# Nanobody variants against a YheU family protein

The target is a YheU family protein from Gammaproteobacteria, and the sequence used here may be a single domain of it.

Target sequence: MSGRFVEVPHRMLPGETLDALLEAFVTRQGYDTTDTGDGMRGWVGQLKRQLERGELVIAHDLETETTEVMTLTQWRAFGRDLADDEEG

Starting nanobody (VHH) sequence: QVQLQESGGGLVQPGGSLRLSCAASGFTYITLLDYWVRQAPEKGLEWVSVIFADNGETYYADSVKGRFTVSRDNAKNTLYLQMNSLKPEDAAQYYCAKLVNIPGYPLQHVRGQGTQVTVSS

Folding the sequences together gives this model.
């Protein structure tokens, strides 16, 4: 298994770029983003807090050349593709 | 628009060395990642090495670790790949790539046209 994913530290991104990336993630997840209440801005704000706490990771796939937001659980599964210490 | 131009490929014997260069040009941008990928005939892209722009940390695929060294000259805006102890399985088209941000735009991925490395006895 190869570790083709790398983390892009969220602090390297300008605010508008980070916002755009998180908005795309919200859309792909199918979150309800109606124009009332907290909508898209509310979800983006929550995702920013999760990034600050290390619960989300911005990952770049070096082989498909795409950048995605993923959960820490997803990241650990990819980043620990040395899973020979899982049940065996 | 960001443009990348690779050079330094060629024919080398097993055990030999090559140094690849990747000159970057274009309008103002912020580099996040510089990296090398390669593609052998009838295969997909395989990552080779990456360097982070913010702290200079480098990472290598297991297949090249210990033999290849990635580096960057910020003054020349050039990425390098020093390839030592070359093996026939290293033969491929080598591409440099960048993940960049241009202020006011989404993240952009840029890849050069590549340079051919051939390893034969």

The site on the target combines an N-terminal stretch (a strand carrying Val6 and Glu7, then helix and loop from Met12 to Thr17) with a strand-loop-strand segment from His60 to Thr67. Numbering is sequential along each chain and follows no antibody scheme. All structures and outcomes here are model predictions, plausible but not checked by experiment.

Each round applies one or two edits to the template, meaning the best nanobody so far, and is compared with it.

Round 1. N101L, in CDR3, outperforms the starting design in silico. Asn101 lies against target Pro14 and hydrogen-bonds to Thr17, whereas leucine gives up Thr17 and rests on Leu13 and Pro14. A nonpolar side chain appears to suit this patch well enough to outweigh the lost bond, even though binder Leu32 also loses touch with target Leu13. Leu101 joins the template.

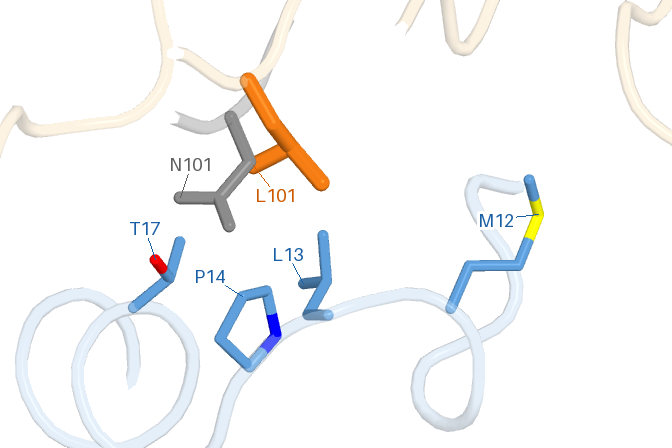
N101L beside target Met12, Leu13, Pro14 and Thr17, with the old side chain in gray, the new one in orange and target residues in blue. The close-ups each come from a single predicted structure, whose polar contacts are dashed; some don't hold up in repeat predictions, and the text doesn't count them.

Round 2. The predicted effect of L32I, in CDR1, is neutral. Leucine touches target Met12, and isoleucine reaches Val8 as well. Elsewhere, binder Val50 gains target Leu62 while binder Leu33 loses target His60, so the changes may simply cancel. The template keeps Leu32.

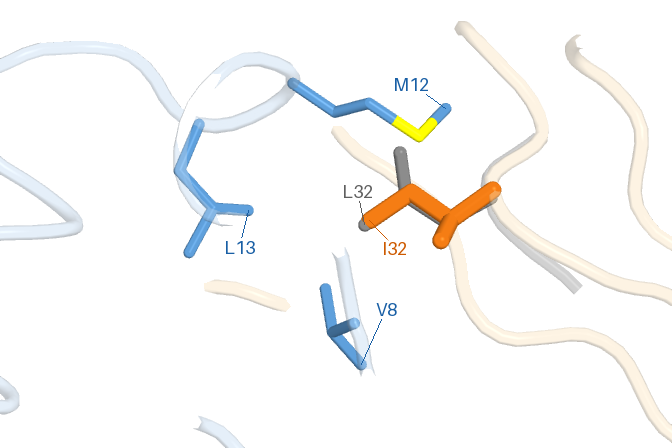
L32I with target Val8, Met12 and Leu13.

Round 3. H109N, in CDR3, has a positive predicted effect. His109 sits against target His60 and Glu65 without hydrogen-bonding to them. Asparagine keeps these neighbours and bonds to both. Its short amide can both donate and accept hydrogen bonds, and probably fits this polar spot better than the ring does. The edit is carried forward.

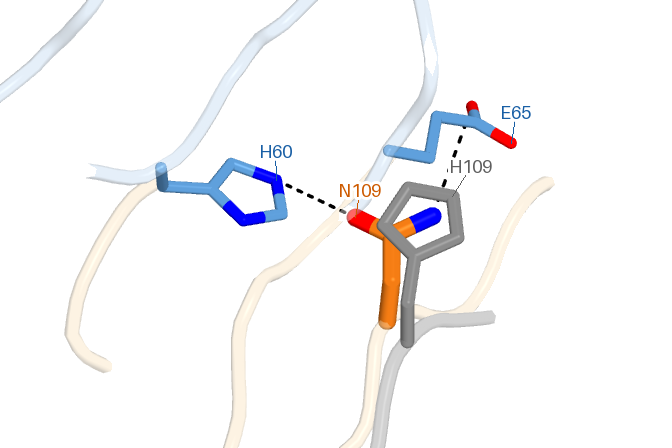
H109N with target His60 and Glu65.

Round 4. With Y59L, in CDR2, the design comes out level with the template. Tyr59 leans on target Met1, while leucine only grazes Val6. Binder Val50 loses target Met1 and Val6, and binder Trp47 picks up target Gly3. This reshuffling near the target's N-terminus seems to matter little, and Tyr59 stays.

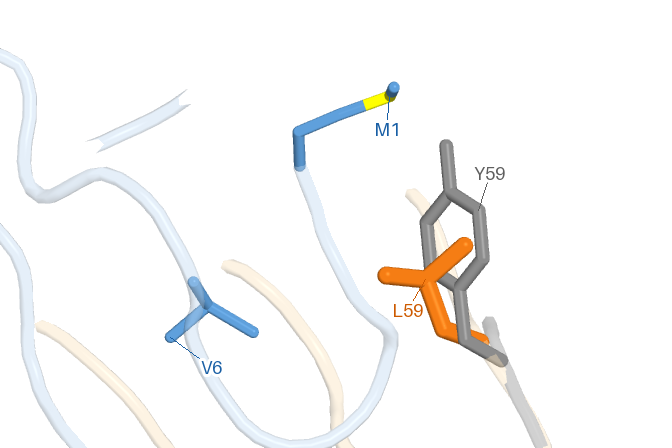
Y59L with target Met1 and Val6.

Round 5. Y35E in CDR1 and D54E in CDR2 together have a strongly negative predicted effect. Tyr35 hydrogen-bonds to target His60 and covers both His60 and Leu62. Glutamate retains only Leu62 and brings a negative charge close to target Glu65. Position 54 touches target Met12 before and after, so the lost bond and charge repulsion at 35 are the likelier cause, although the edits are not tested apart. Neither is kept.

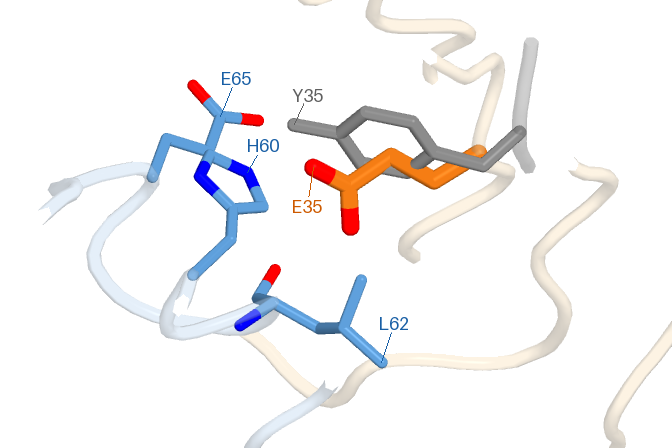
Y35E with target His60, Leu62 and Glu65.

Round 6. The pair Y59W (CDR2) and L107F (CDR3) underperforms in silico by a wide margin. Trp59 exchanges target Met1 for Gly3 and Val6. Phe107 keeps leucine's contact with target Thr67 and adds Leu13, Leu21 and Ile58. Meanwhile, binder Trp47 and Val50 come away from target Met1, and Val50 from Val6 too. The larger rings may disturb the fit around them, but the contacts do not clearly account for so large a drop. The template is unchanged.

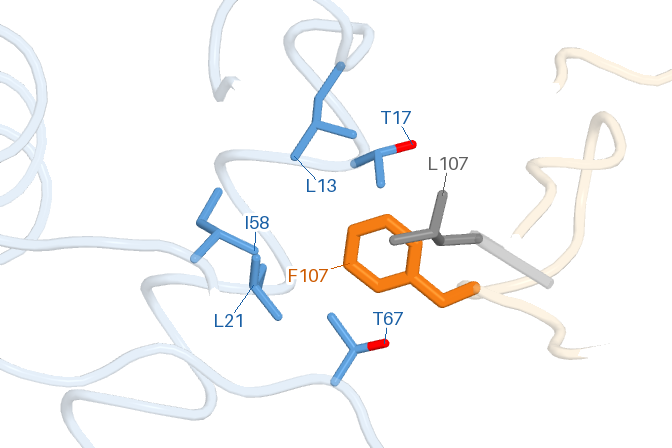
L107F with target Leu13, Thr17, Leu21, Ile58 and Thr67.

Round 7. For L99V, in CDR3, the predicted effect is negative. Both side chains touch target His60, but with valine, binder Leu33 loses His60 and binder Asp54 loses target Met12. The longer leucine may help seat the neighbouring loops against the target, and it is retained.

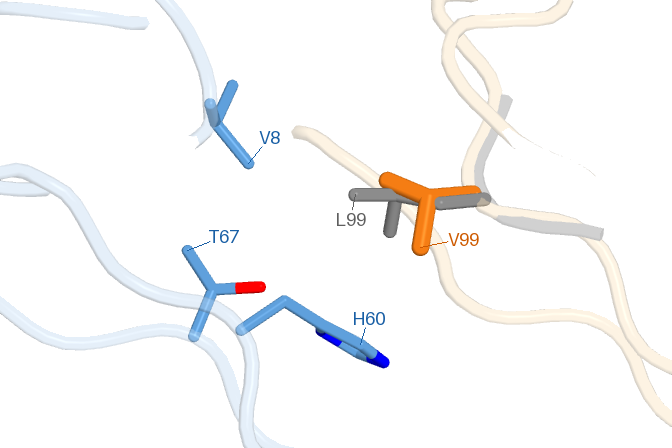
L99V with target Val8, His60 and Thr67.

Round 8. F52M, in CDR2, outperforms the template in silico. Phenylalanine contacts target Met1 and Val6, and methionine only Val6, so the contacts do not explain the gain. One possibility is that a flexible chain settles against the target strand more easily than a rigid ring. Met52 enters the template.

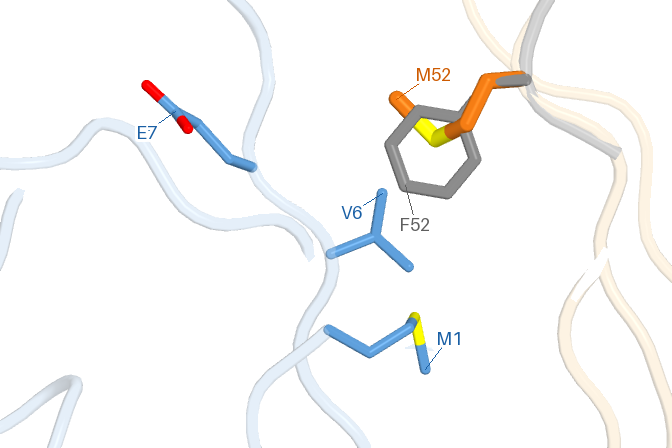
F52M with target Met1, Val6 and Glu7.

Round 9. Combining M52R in CDR2 with L107S in CDR3 gives a negative predicted effect. Arg52 stays on target Val6, reaches Pro9 and forms a salt bridge with Glu7. Where Leu107 rests on target Thr67, the small, polar serine hardly reaches it or Thr17. The loss at 107 looks the more likely cost, though this round alone cannot separate the edits. The pair is not adopted.

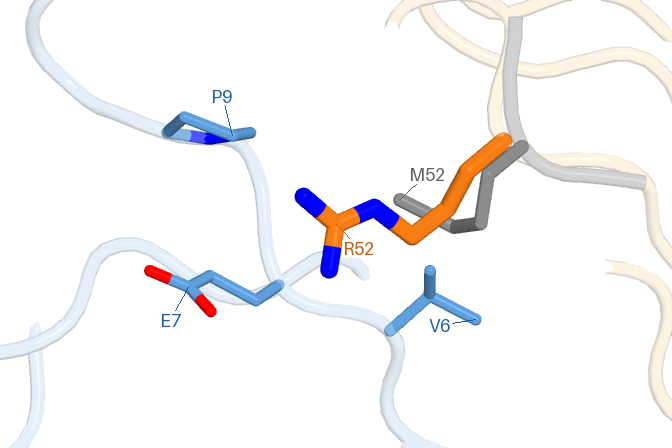
M52R with target Val6, Glu7 and Pro9.

Round 10. Combining L32I in CDR1 with M52R in CDR2 gives a design that outperforms the template in silico. Ile32 adds target Val8 to the existing Met12 contact. Arg52 keeps methionine's contact with target Val6 and pairs with Glu7, a good match for a side chain with a nonpolar stem and a positive tip. Since L32I was neutral in round 2, arginine probably supplies the gain, which also points to L107S as the problem in round 9. Both Ile32 and Arg52 are carried forward.

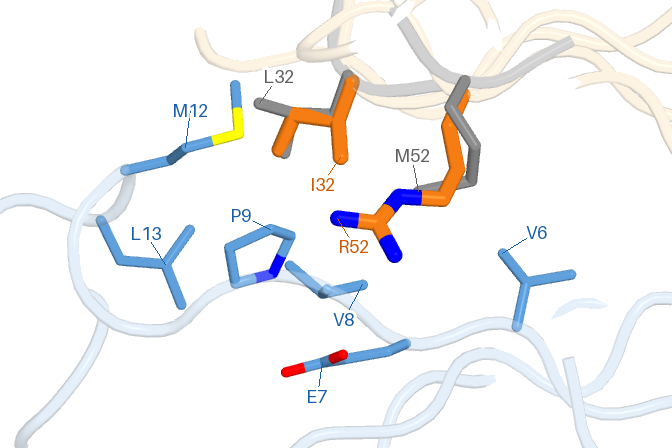
L32I and M52R with target Val6, Glu7, Val8, Pro9, Met12 and Leu13.

Round 11. The predicted effect of Y35R (CDR1) with D54N (CDR2) is strongly negative. Arg35 forms a salt bridge with target Glu65 but abandons His60 and Leu62, and binder Leu45 loses target Glu63 and Glu65. Asn54 keeps target Met12 and adds Pro9. Read alongside round 5, this suggests that neither charge can stand in for the tyrosine, with the caveat that position 54 changes both times. Both edits are dropped.

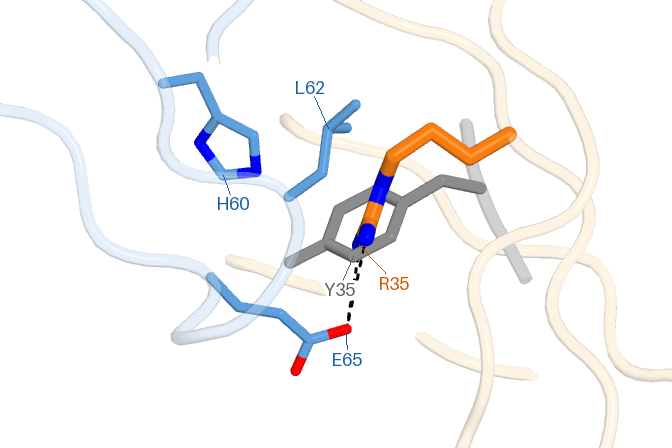
Y35R with target His60, Leu62 and Glu65.

Round 12. P106S, in CDR3, makes no appreciable difference in silico. Neither proline nor serine has a lasting contact with the target. The adjacent binder Tyr105 gains contacts with target Pro14 and Glu16 and a backbone hydrogen bond to Thr17, perhaps because the loop is freer to move. The cost of that flexibility could offset the new contacts. Pro106 remains.

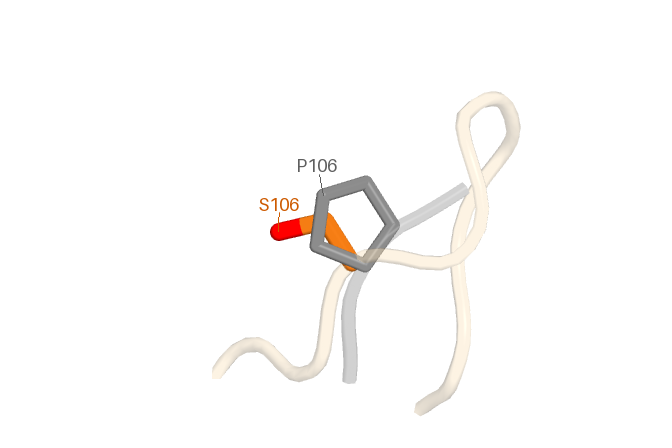
P106S, with no target residue near enough to be drawn.

Round 13. Y35F in CDR1, paired with D54N in CDR2, underperforms in silico. Phenylalanine still covers target His60 and Leu62 but lacks the hydroxyl that bonds to His60, and Asn54 only brushes target Met12, which aspartate contacts more fully. Gains elsewhere, including a hydrogen bond from binder Arg52 to the backbone of target Glu7, do not compensate. The drop is smaller than in rounds 5 and 11, consistent with both ring and hydroxyl contributing, though D54N may share the blame. The template stands.

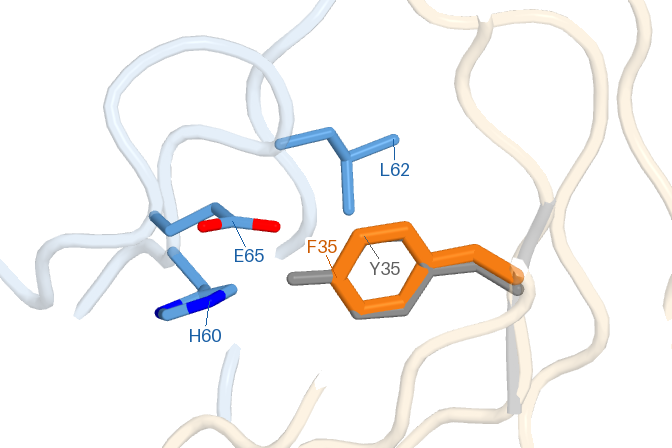
Y35F with target His60, Leu62 and Glu65.

Round 14. I32L, which restores the starting CDR1 residue, has a neutral predicted effect. Leucine holds on to target Met12 and lets go of Val8, so the Val8 contact appears dispensable. Because this variant still carries Arg52, it supports arginine as the source of the gain in round 10. The template keeps Ile32.

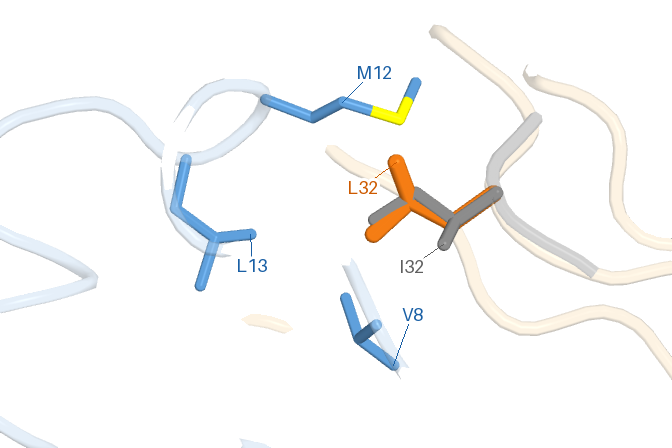
I32L with target Val8, Met12 and Leu13.

Round 15. L33Q, in CDR1, underperforms the template in silico. Glutamine preserves leucine's contacts with target Val6 and His60 and adds hydrogen bonds to His60 and the Glu7 backbone. However, binder Tyr35 switches its hydrogen bond from target His60 to Glu65. The new bonds may not repay that disruption and the cost of taking an amide out of water. Leu33 stays.

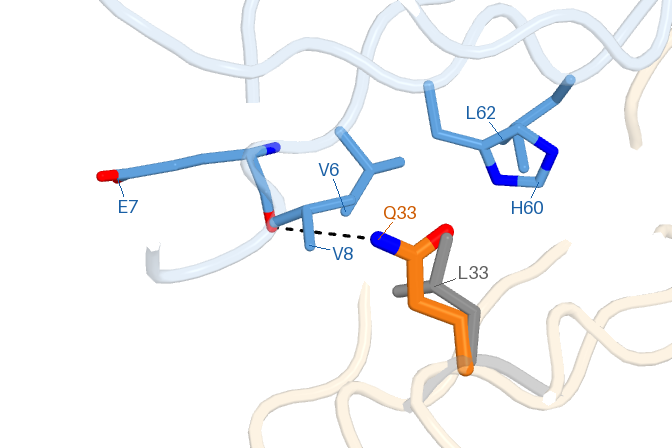
L33Q with target Val6, Glu7, Val8, His60 and Leu62.

Round 16. Two CDR3 edits, L107Y and N109R, have a negative predicted effect. Tyr107 keeps target Thr67 and adds Leu21. Arg109 remains against target His60 and Glu65, but trades asparagine's hydrogen bonds for one to the Glu65 backbone and forms no salt bridge. Either the altered bonding or the extra bulk at 107 could be responsible, and neither edit is kept.

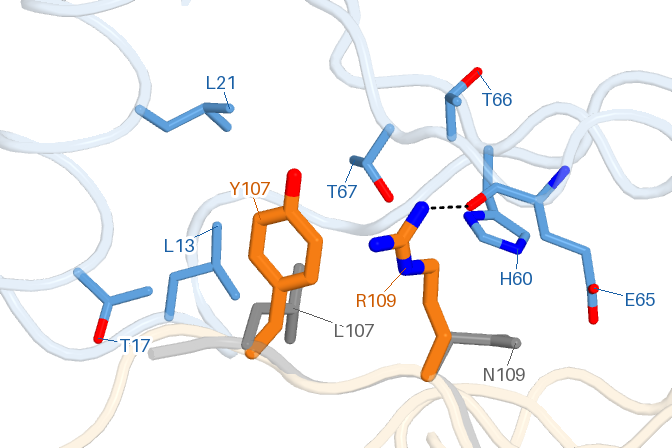
L107Y and N109R with target residues including Leu21, His60, Glu65 and Thr67.

Round 17. With L33F, in CDR1, the predicted effect is negative. The ring touches target Val6 and His60, as leucine does, and extends to Val8, while binder Asp54 loses target Met12. Together with round 15, this suggests a space best filled by a nonpolar side chain of moderate size. Leu33 is retained.

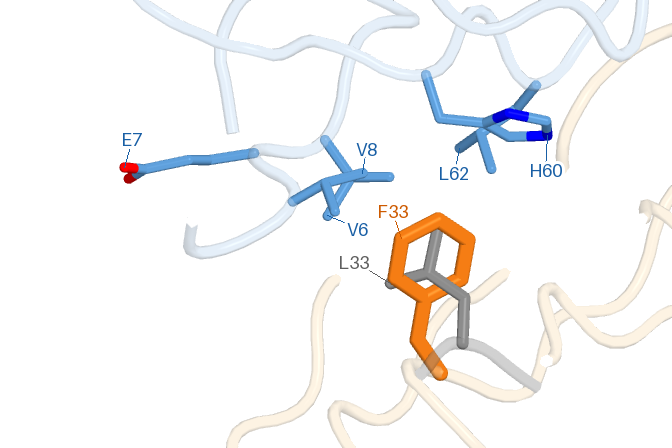
L33F with target Val6, Glu7, Val8, His60 and Leu62.

Round 18. R52W and Y59W, both in CDR2, underperform heavily in silico. Trp52 lies on target Val6 and Pro9 and bonds to the Glu7 backbone, but the salt bridge is gone. Trp59 only skims target Met1 and Val6, where tyrosine rests on Met1. Binder Ile32, Leu33 and Leu45 lose target Val8, Val6 and Glu65 respectively, as if the bulky rings shift the whole nanobody. Y59W also features in the large drop of round 6, but is never tested alone. Neither edit is adopted.

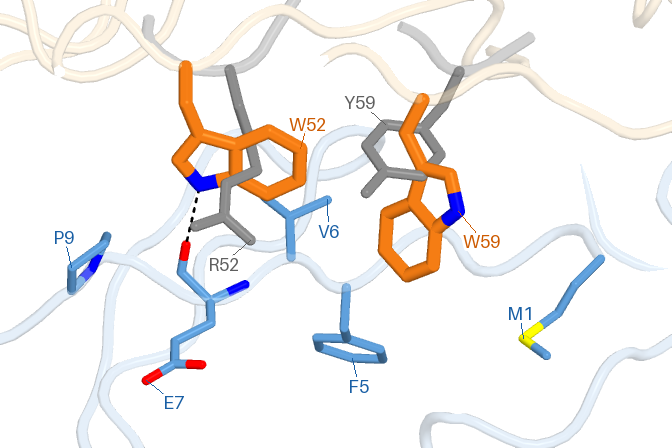
R52W and Y59W with target Met1, Phe5, Val6, Glu7 and Pro9.

The best design overall is the template established in round 10, which differs from the start by L32I, F52R, N101L and H109N. It far outperforms the starting design in silico, and its interface is predicted with confidence.

Final sequence: QVQLQESGGGLVQPGGSLRLSCAASGFTYITILDYWVRQAPEKGLEWVSVIRADNGETYYADSVKGRFTVSRDNAKNTLYLQMNSLKPEDAAQYYCAKLVLIPGYPLQNVRGQGTQVTVSS

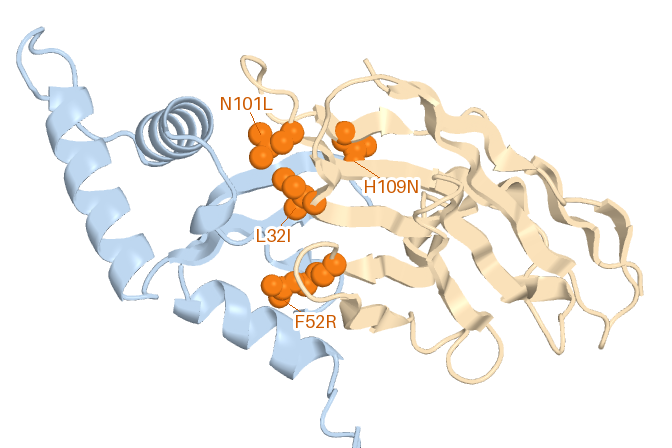
The final complex, with the target in pale blue, the nanobody in pale orange and the side chains that differ from the start as orange spheres.

Around target His60, Leu62 and Glu65, the predictions favor well-placed neutral hydrogen bonding flanked by leucines. On the binder, that means tyrosine at 35, asparagine at 109 and leucine at 33 and 99. Framework residues complete this area, with binder Leu45 and Trp47 against target Glu63 and binder Arg111 in a salt bridge with target Glu65, although no round tests them.

Along the target's N-terminal stretch, the predictions favor a flexible side chain at binder position 52, best of all arginine, which serves both target Val6 and Glu7. They also favor leucine at 101 against target Leu13 and Pro14. Position 32 accepts leucine or isoleucine, 59 accepts tyrosine or leucine, and 106 accepts proline or serine.

The predictions argue against glutamine or phenylalanine at binder position 33 and the shorter valine at 99. On the weaker evidence of paired edits, they also favor avoiding charge at 35, tryptophan at 52 or 59, and serine or an aromatic ring in place of Leu107, which rests on target Thr67. Extra contacts alone are a poor guide on this target, since several variants add them, disturb neighbouring ones and underperform in silico.